Engineer: The target is a type II toxin-antitoxin system RelE/ParE family toxin from Stenotrophomonas: MIHDFAYGVGVKIYQVRITASAQGQLDAWEFEHSQKFDWSAADAYIDDFVEDARTLSDNPLRGTLVTVGGNVFRQITGLRTLCRISYDVDEDCAYVDVLDFRRASK

The starting nanobody, numbered sequentially along its chain, is: QVQLQESGGGLVQAGGSLRLSCAASGSINSIAVFGWYRQAPGKEREFVAAIDGGGITDYADSVKGRFTISRDNAKNTVYLQMNSLKPEDTAVYYCAVDNIGEEYPIYWGQGTQVTVSS

Modelled complex:
């Protein structure tokens, strides 16, 4: 496996992976949204969640550390959706695993 | 408890400018995330611009280069400078805040109408 990041220049780019559970949330919300509007609108709606998650490729350690029952994960607020994104960072392999999206209630 | 009040909306001709303000009352921590969202009649509310506690911003593609979000932490106020306005910018503009570290949901303002005439 070839890692494509630059040591020694202060830039590290992570591969963002959306877990099956988090992808399942997005799929369910896409379907829900398509029933209220249409697939084009649903795609656009989900794109904002994906874009918020993609920002974690850069500086994912910025997220707030959250500890629950001895399990540590990180959390940010997505700027586009205002969703809270929970994720793990593997610094050695340069991966981010998105564990959960929590939509803003209205 | 946080309450948000938008102001600065109104009627403006295409090409004109408006500055929206969002004043927050209550306890806002320094890492809170503020955003502007808009909703036109018959359409879903959409993202416009957001700014986090560190000053990092993001914008919808349709407003990049025309709109600027900023915040004044001393006044707990967030601004949206809207330049080169187009009729398609016509909407109710909502301010929202995620007061990070709270259990409560996102707080939303009541909205301010922006109408851009051609």
């Amino acid at each position: 496996m070839i890692h494509d990041f630059a040591y020694g220049v202060g830039v590290k780019i992570y591969q963002v992976r959306i877990t099956a559970s988090a992808q399942g949330q997005l799929d369910a919300w896409e379907f829900e949204h398509s029933q209220k509007f249409d697939w084009s609108a649903a795609d656009a709606y989900i794109d904002d969640f994906v874009e918020d998650a993609r920002t974690l490729s850069d500086n994912p350690l910025r997220g707030t550390l959250v500890t629950v029952g001895g399990n540590v994960f990180r959390q940010i607020t997505g700027l586009r959706t205002l969703c809270r994104i929970s994720y793990d960072v593997d610094e050695d392999c340069a991966y981010v695993d998105v564990l959960d999206f929590r939509r803003a209630s209205k | 408890q946080v309450q948000l009040q938008e102001s600065g909306g109104g009627l403006v001709q295409a090409g004109g400018s408006l500055r929206l303000s969002c004043a927050a009352s209550g306890s806002i921590n320094s890492i809170a995330v503020f955003g502007w969202y808009r909703q036109a009649p018959g359409k879903e509310r959409e993202f416009v611009a957001a700014i986090d506690g560190g000053g990092i911003t993001d914008y919808a593609d349709s407003v990049k280069g025309r709109f600027t979000i900023s915040r004044d932490n001393a006044k707990n106020t967030v601004y949206l400078q809207m330049n080169s306005l187009k009729p398609e910018d016509t909407a109710v503009y909502y301010c929202a805040v995620d007061n990070i570290g709270e259990e409560y949901p996102i707080y939303w303002g009541q909205g301010t109408q922006v109408t851009v005439s051609s």

Analyst: All structures and binding effects discussed here are predictions, not measurements.

Engineer: Where does the binder substitution I100G land relative to the starting design?

Analyst: Far above it in predicted binding. In CDR3, I100 grazes target T77, while glycine grazes target R84. A backbone hydrogen bond to R84 passes from binder E102 to G101, and binder Y104 gains packing against R84. Glycine's flexibility may let the loop settle around that arginine. This variant becomes the reference.

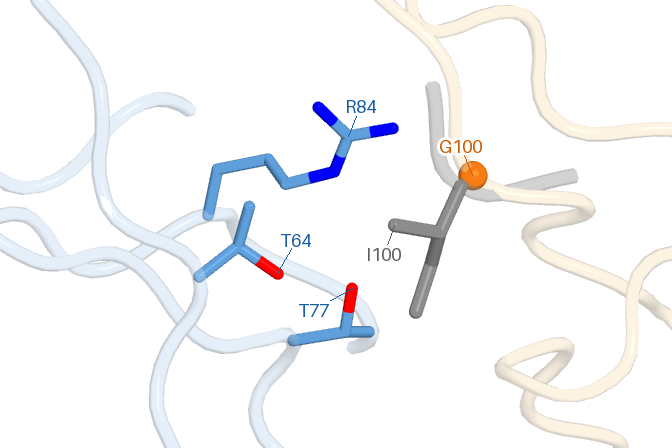
I100G near target T64, T77 and R84, with the old side chain gray, the new residue orange and the target's residues blue. Throughout, dashed lines are the polar contacts of just the one model drawn; the text follows the consensus of the predictions, so the two can differ.

Engineer: Is E103D predicted to bind worse than the reference?

Analyst: No, they're comparable. Neither acid makes a lasting target contact from this CDR3 position, and the charge is unchanged. E103 stays.

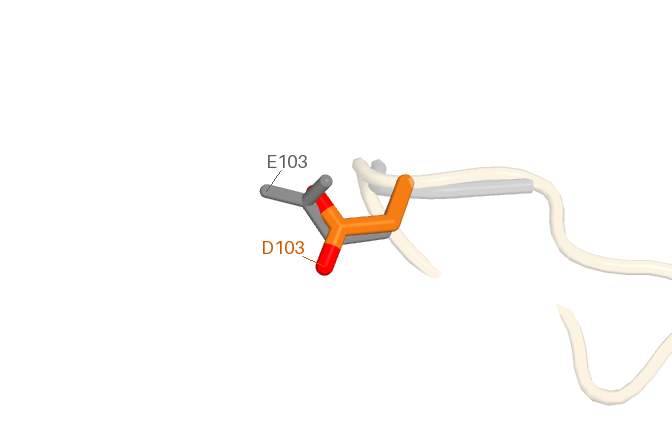
E103D, with no target residue close enough to draw.

Engineer: How would you tag binder D52S: better, worse or tie?

Analyst: A predicted tie. Aspartate and serine both just brush target L79 from CDR2, so the charge seems dispensable. Binder E44 loses its packing against target H33 at no evident cost. The reference is unchanged.

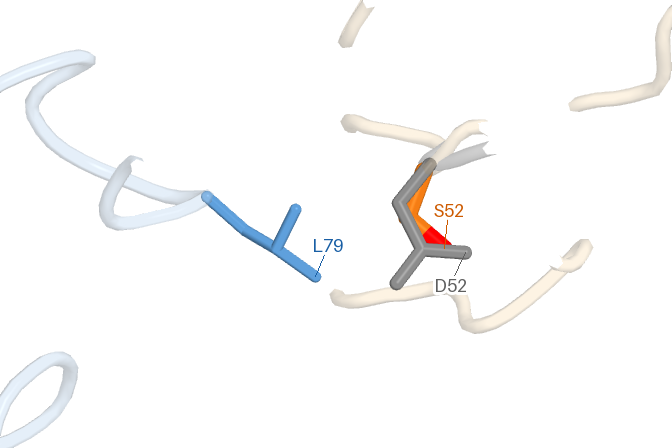
Binder D52S beside target L79.

Engineer: Where does Y104I land?

Analyst: Below the reference in predicted binding. This CDR3 tyrosine hydrogen-bonds to the backbone of target L82, R84 and R102, and rests against C83, R84, R102, R103 and A104. Isoleucine makes only a backbone hydrogen bond to R84. Its branching close to the main chain may fit poorly beside these target strands. Y104 stays.

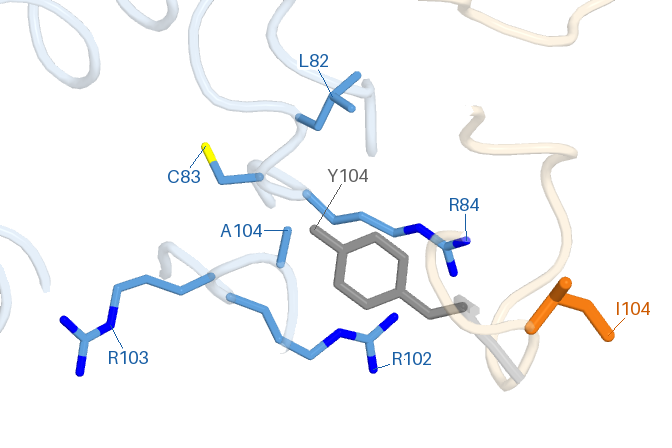
Y104I with target L82 to R84 and R102 to A104.

Engineer: Is D58S expected to weaken binding?

Analyst: Yes, it's predicted to be worse. In CDR2, D58 lies against target L79 and R80 and forms a salt bridge with R80, though it also sits near the like-charged target D52. Serine retains only the L79 contact. A small polar group may compensate poorly for the lost charge pair, so D58 is kept.

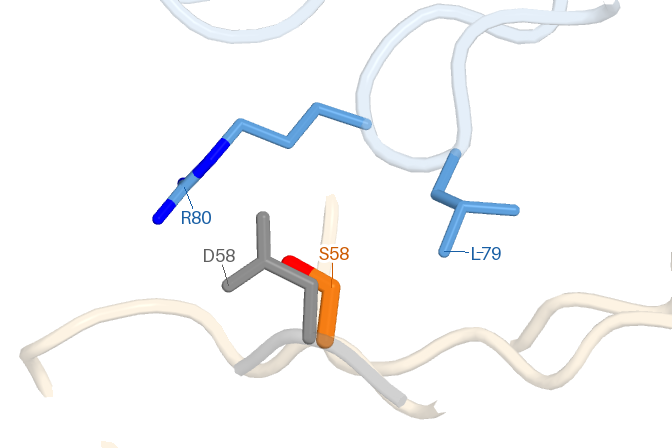
D58S with target L79 and R80.

Engineer: Better, worse or tie for Y104Q?

Analyst: A tie, as modelled. Glutamine gives up tyrosine's hydrogen bonds and packing and merely skims target R84. Lost contacts alone therefore don't explain the isoleucine result, which may have more to do with shape. The reference keeps tyrosine.

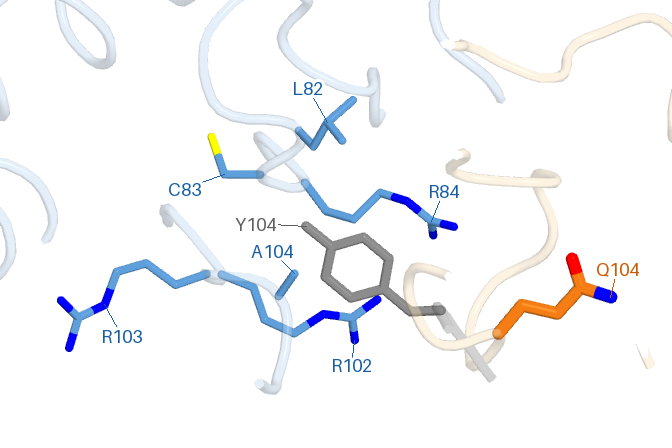
Y104Q with target L82 to R84 and R102 to A104.

Engineer: Where does T57M fall against the reference?

Analyst: On par, by prediction. Both side chains only graze target L79 from CDR2, so methionine's extra length finds no new partner. T57 remains.

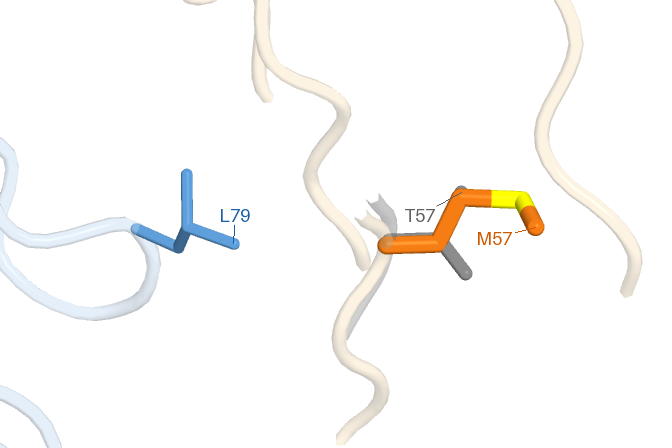
T57M beside target L79.

Engineer: Is Y104F a worse binder in the predictions?

Analyst: No, it's comparable. Phenylalanine keeps the ring but lacks the hydroxyl, and tyrosine's network dwindles to a light touch on target R84. The contacts don't explain why that costs so little. Y104 is retained.

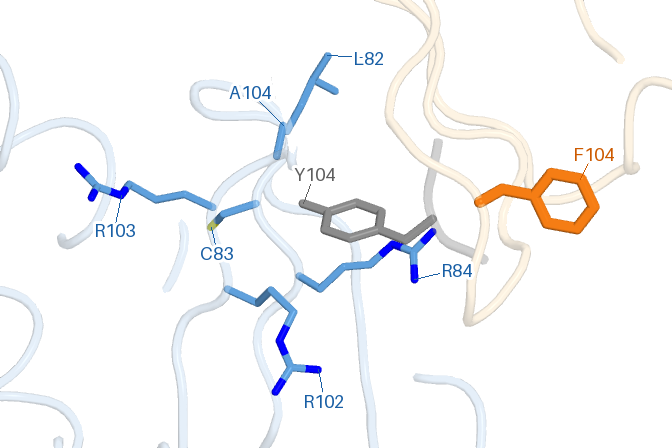
Y104F with target L82 to R84 and R102 to A104.

Engineer: Which tag fits binder D52Y: better, worse or tie?

Analyst: Worse, by a large predicted margin. Aspartate brushes target L79, but the tyrosine variant cannot be placed reliably on the target, so its contacts are unknown. Since serine is tolerated, bulk is a plausible cause. The substitution is dropped.

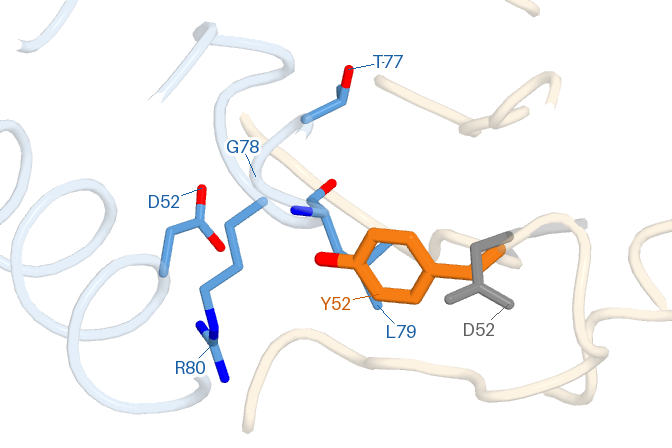
Binder D52Y laid onto the earlier design's pose, with target D52, T77, G78, L79 and R80.

Engineer: Where does I56M land?

Analyst: Above the reference in predicted binding. Isoleucine at this CDR2 position scarcely reaches target L79, whereas methionine nestles against both L79 and target R62, although binder V33 loses its L79 contact. A longer, flexible nonpolar chain probably suits the leucine and the arginine's hydrocarbon stem. I56M joins I100G in the reference.

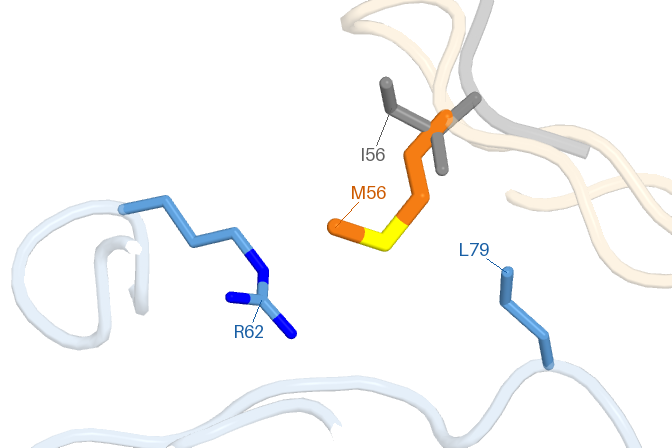
I56M with target R62 and L79.

Engineer: Is V33R predicted to bind worse than this reference?

Analyst: Yes, far worse. In CDR1, valine sits against target T77 and L82. Arginine instead contacts target L79 and brings its positive charge near target R62. The pose shifts: binder Y104 gains packing with target Q75, but binder M56 loses both partners, and binder Y37 loses its hydrogen bond to the target's R80 backbone. Repulsion and bulk may both contribute. V33 stays.

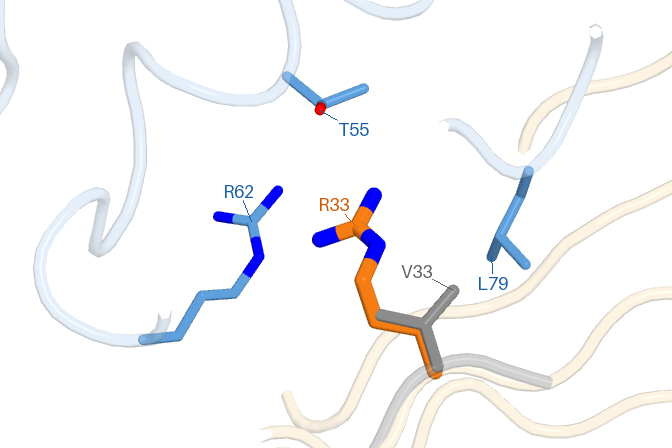
V33R with the old binder laid onto the new pose, showing target T55, R62 and L79.

Engineer: Tag E103Y as better, worse or tie.

Analyst: Worse, as predicted. Glutamate now lightly touches target R102, while tyrosine finds no stable partner. Binder V33 regains target L79, but binder Y37 loses its bond to the target's R80 backbone. Given the earlier tie with aspartate, negative charge may be useful near this arginine-rich surface. E103 is kept.

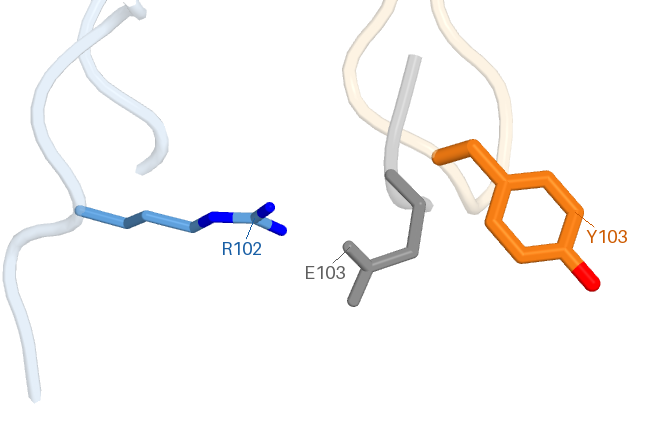
E103Y near target R102.

Engineer: Where does D58A stand?

Analyst: Level with the reference in predicted binding. Alanine keeps the target L79 contact, gives up the packing and salt bridge with R80, and removes the like charge near target D52. Binder M56 also loses target R62. The salt bridge thus appears dispensable. Alanine may suit L79 better than serine does, but the serine trial lacks I56M, so the comparison is imperfect. D58 remains.

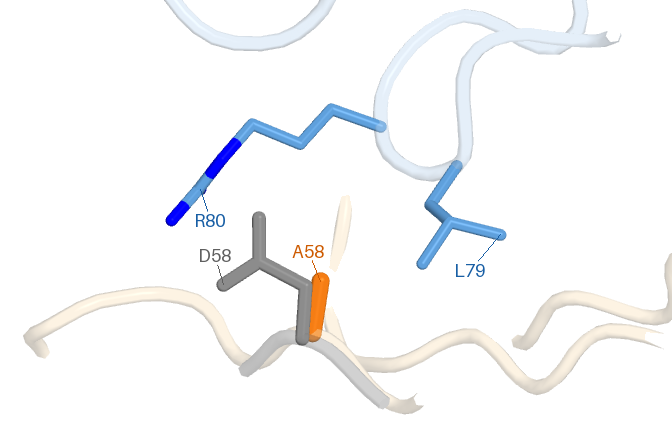
D58A with target L79 and R80.

Engineer: Is I51P expected to bind worse?

Analyst: Yes, the prediction is far worse. Isoleucine grazes target L79, and proline holds no contact. Binder V33 also loses target L82, binder M56 loses target R62, and binder Y37 loses its bond to the target's R80 backbone. Proline, rigid and lacking an amide hydrogen, may distort the start of CDR2. I51 stays.

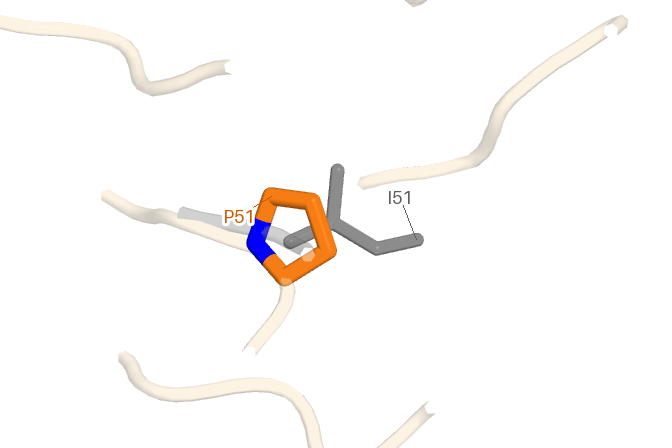
I51P with the old binder laid onto the new pose and no target residue close enough to draw.

Engineer: Better, worse or tie for I31Y?

Analyst: Much worse in predicted binding. This CDR1 isoleucine skims target T64, tyrosine makes no lasting contact, and binder M56 loses target R62. Those small changes don't account for so large a drop. I31 is retained.

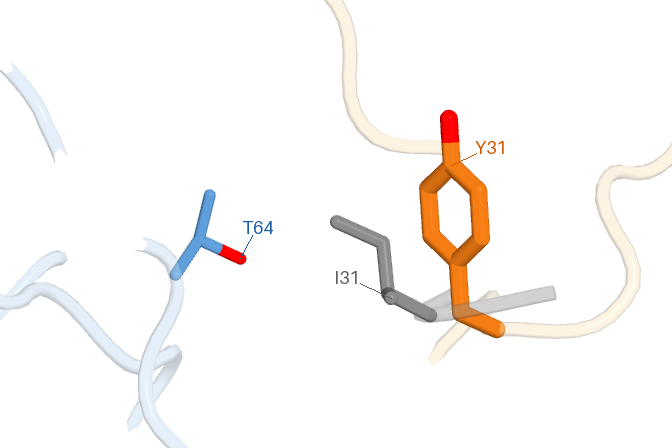
I31Y near target T64.

Engineer: Where does P105F land relative to the reference?

Analyst: Above it in predicted binding. Neither residue steadily touches the target, so contacts offer no explanation. Replacing proline may relax CDR3, or phenylalanine may support the loop from within the binder. P105F is carried forward.

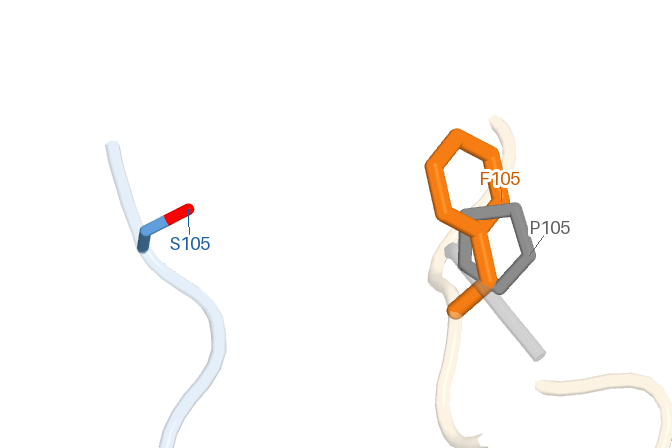
Binder P105F near target S105.

Engineer: Which design is best overall?

Analyst: The one combining I56M, I100G and P105F. It is predicted to bind far better than the start, with a confidently modelled interface: QVQLQESGGGLVQAGGSLRLSCAASGSINSIAVFGWYRQAPGKEREFVAAIDGGGMTDYADSVKGRFTISRDNAKNTVYLQMNSLKPEDTAVYYCAVDNGGEEYFIYWGQGTQVTVSS

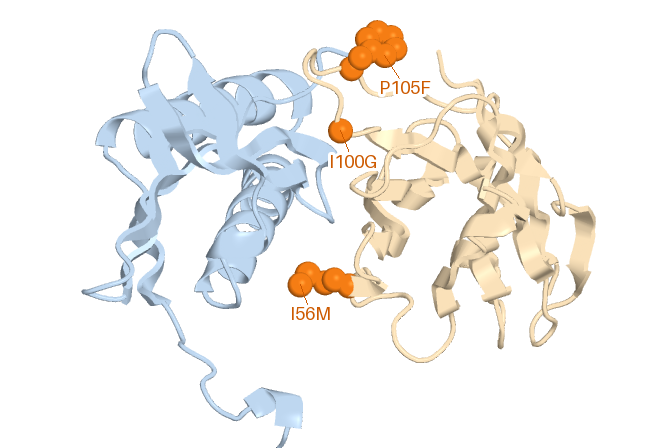
The final complex, with the target pale blue, the binder pale orange and the side chains that differ from the start as orange spheres.

Engineer: What does this target want from a binder?

Analyst: The predictions favor nonpolar cover for target L79 and L82, with polar partners for R80 and R84. Binder A50 and a long, flexible M56 cover L79, while a compact V33, along with Y37 and I106, covers L82. Binder F47 rests against R80, Y37 and Y59 hydrogen-bond to it, and D58 pairs with its charge. Binder D98 forms a salt bridge with R84, and binder E44 meets target H33 and F37. Of these binder positions, only 33, 56 and 58 are probed by substitution.

In CDR3, the predictions favor glycine at 100 and phenylalanine at 105, probably for loop shape. Y104 contacts the target broadly, yet glutamine or phenylalanine does about as well, as does alanine at binder 58. They disfavor arginine at binder 33, proline at 51, tyrosine at 31, 52 or 103, serine at 58 and isoleucine at 104. Even positions that hardly touch the target need a side chain that fits.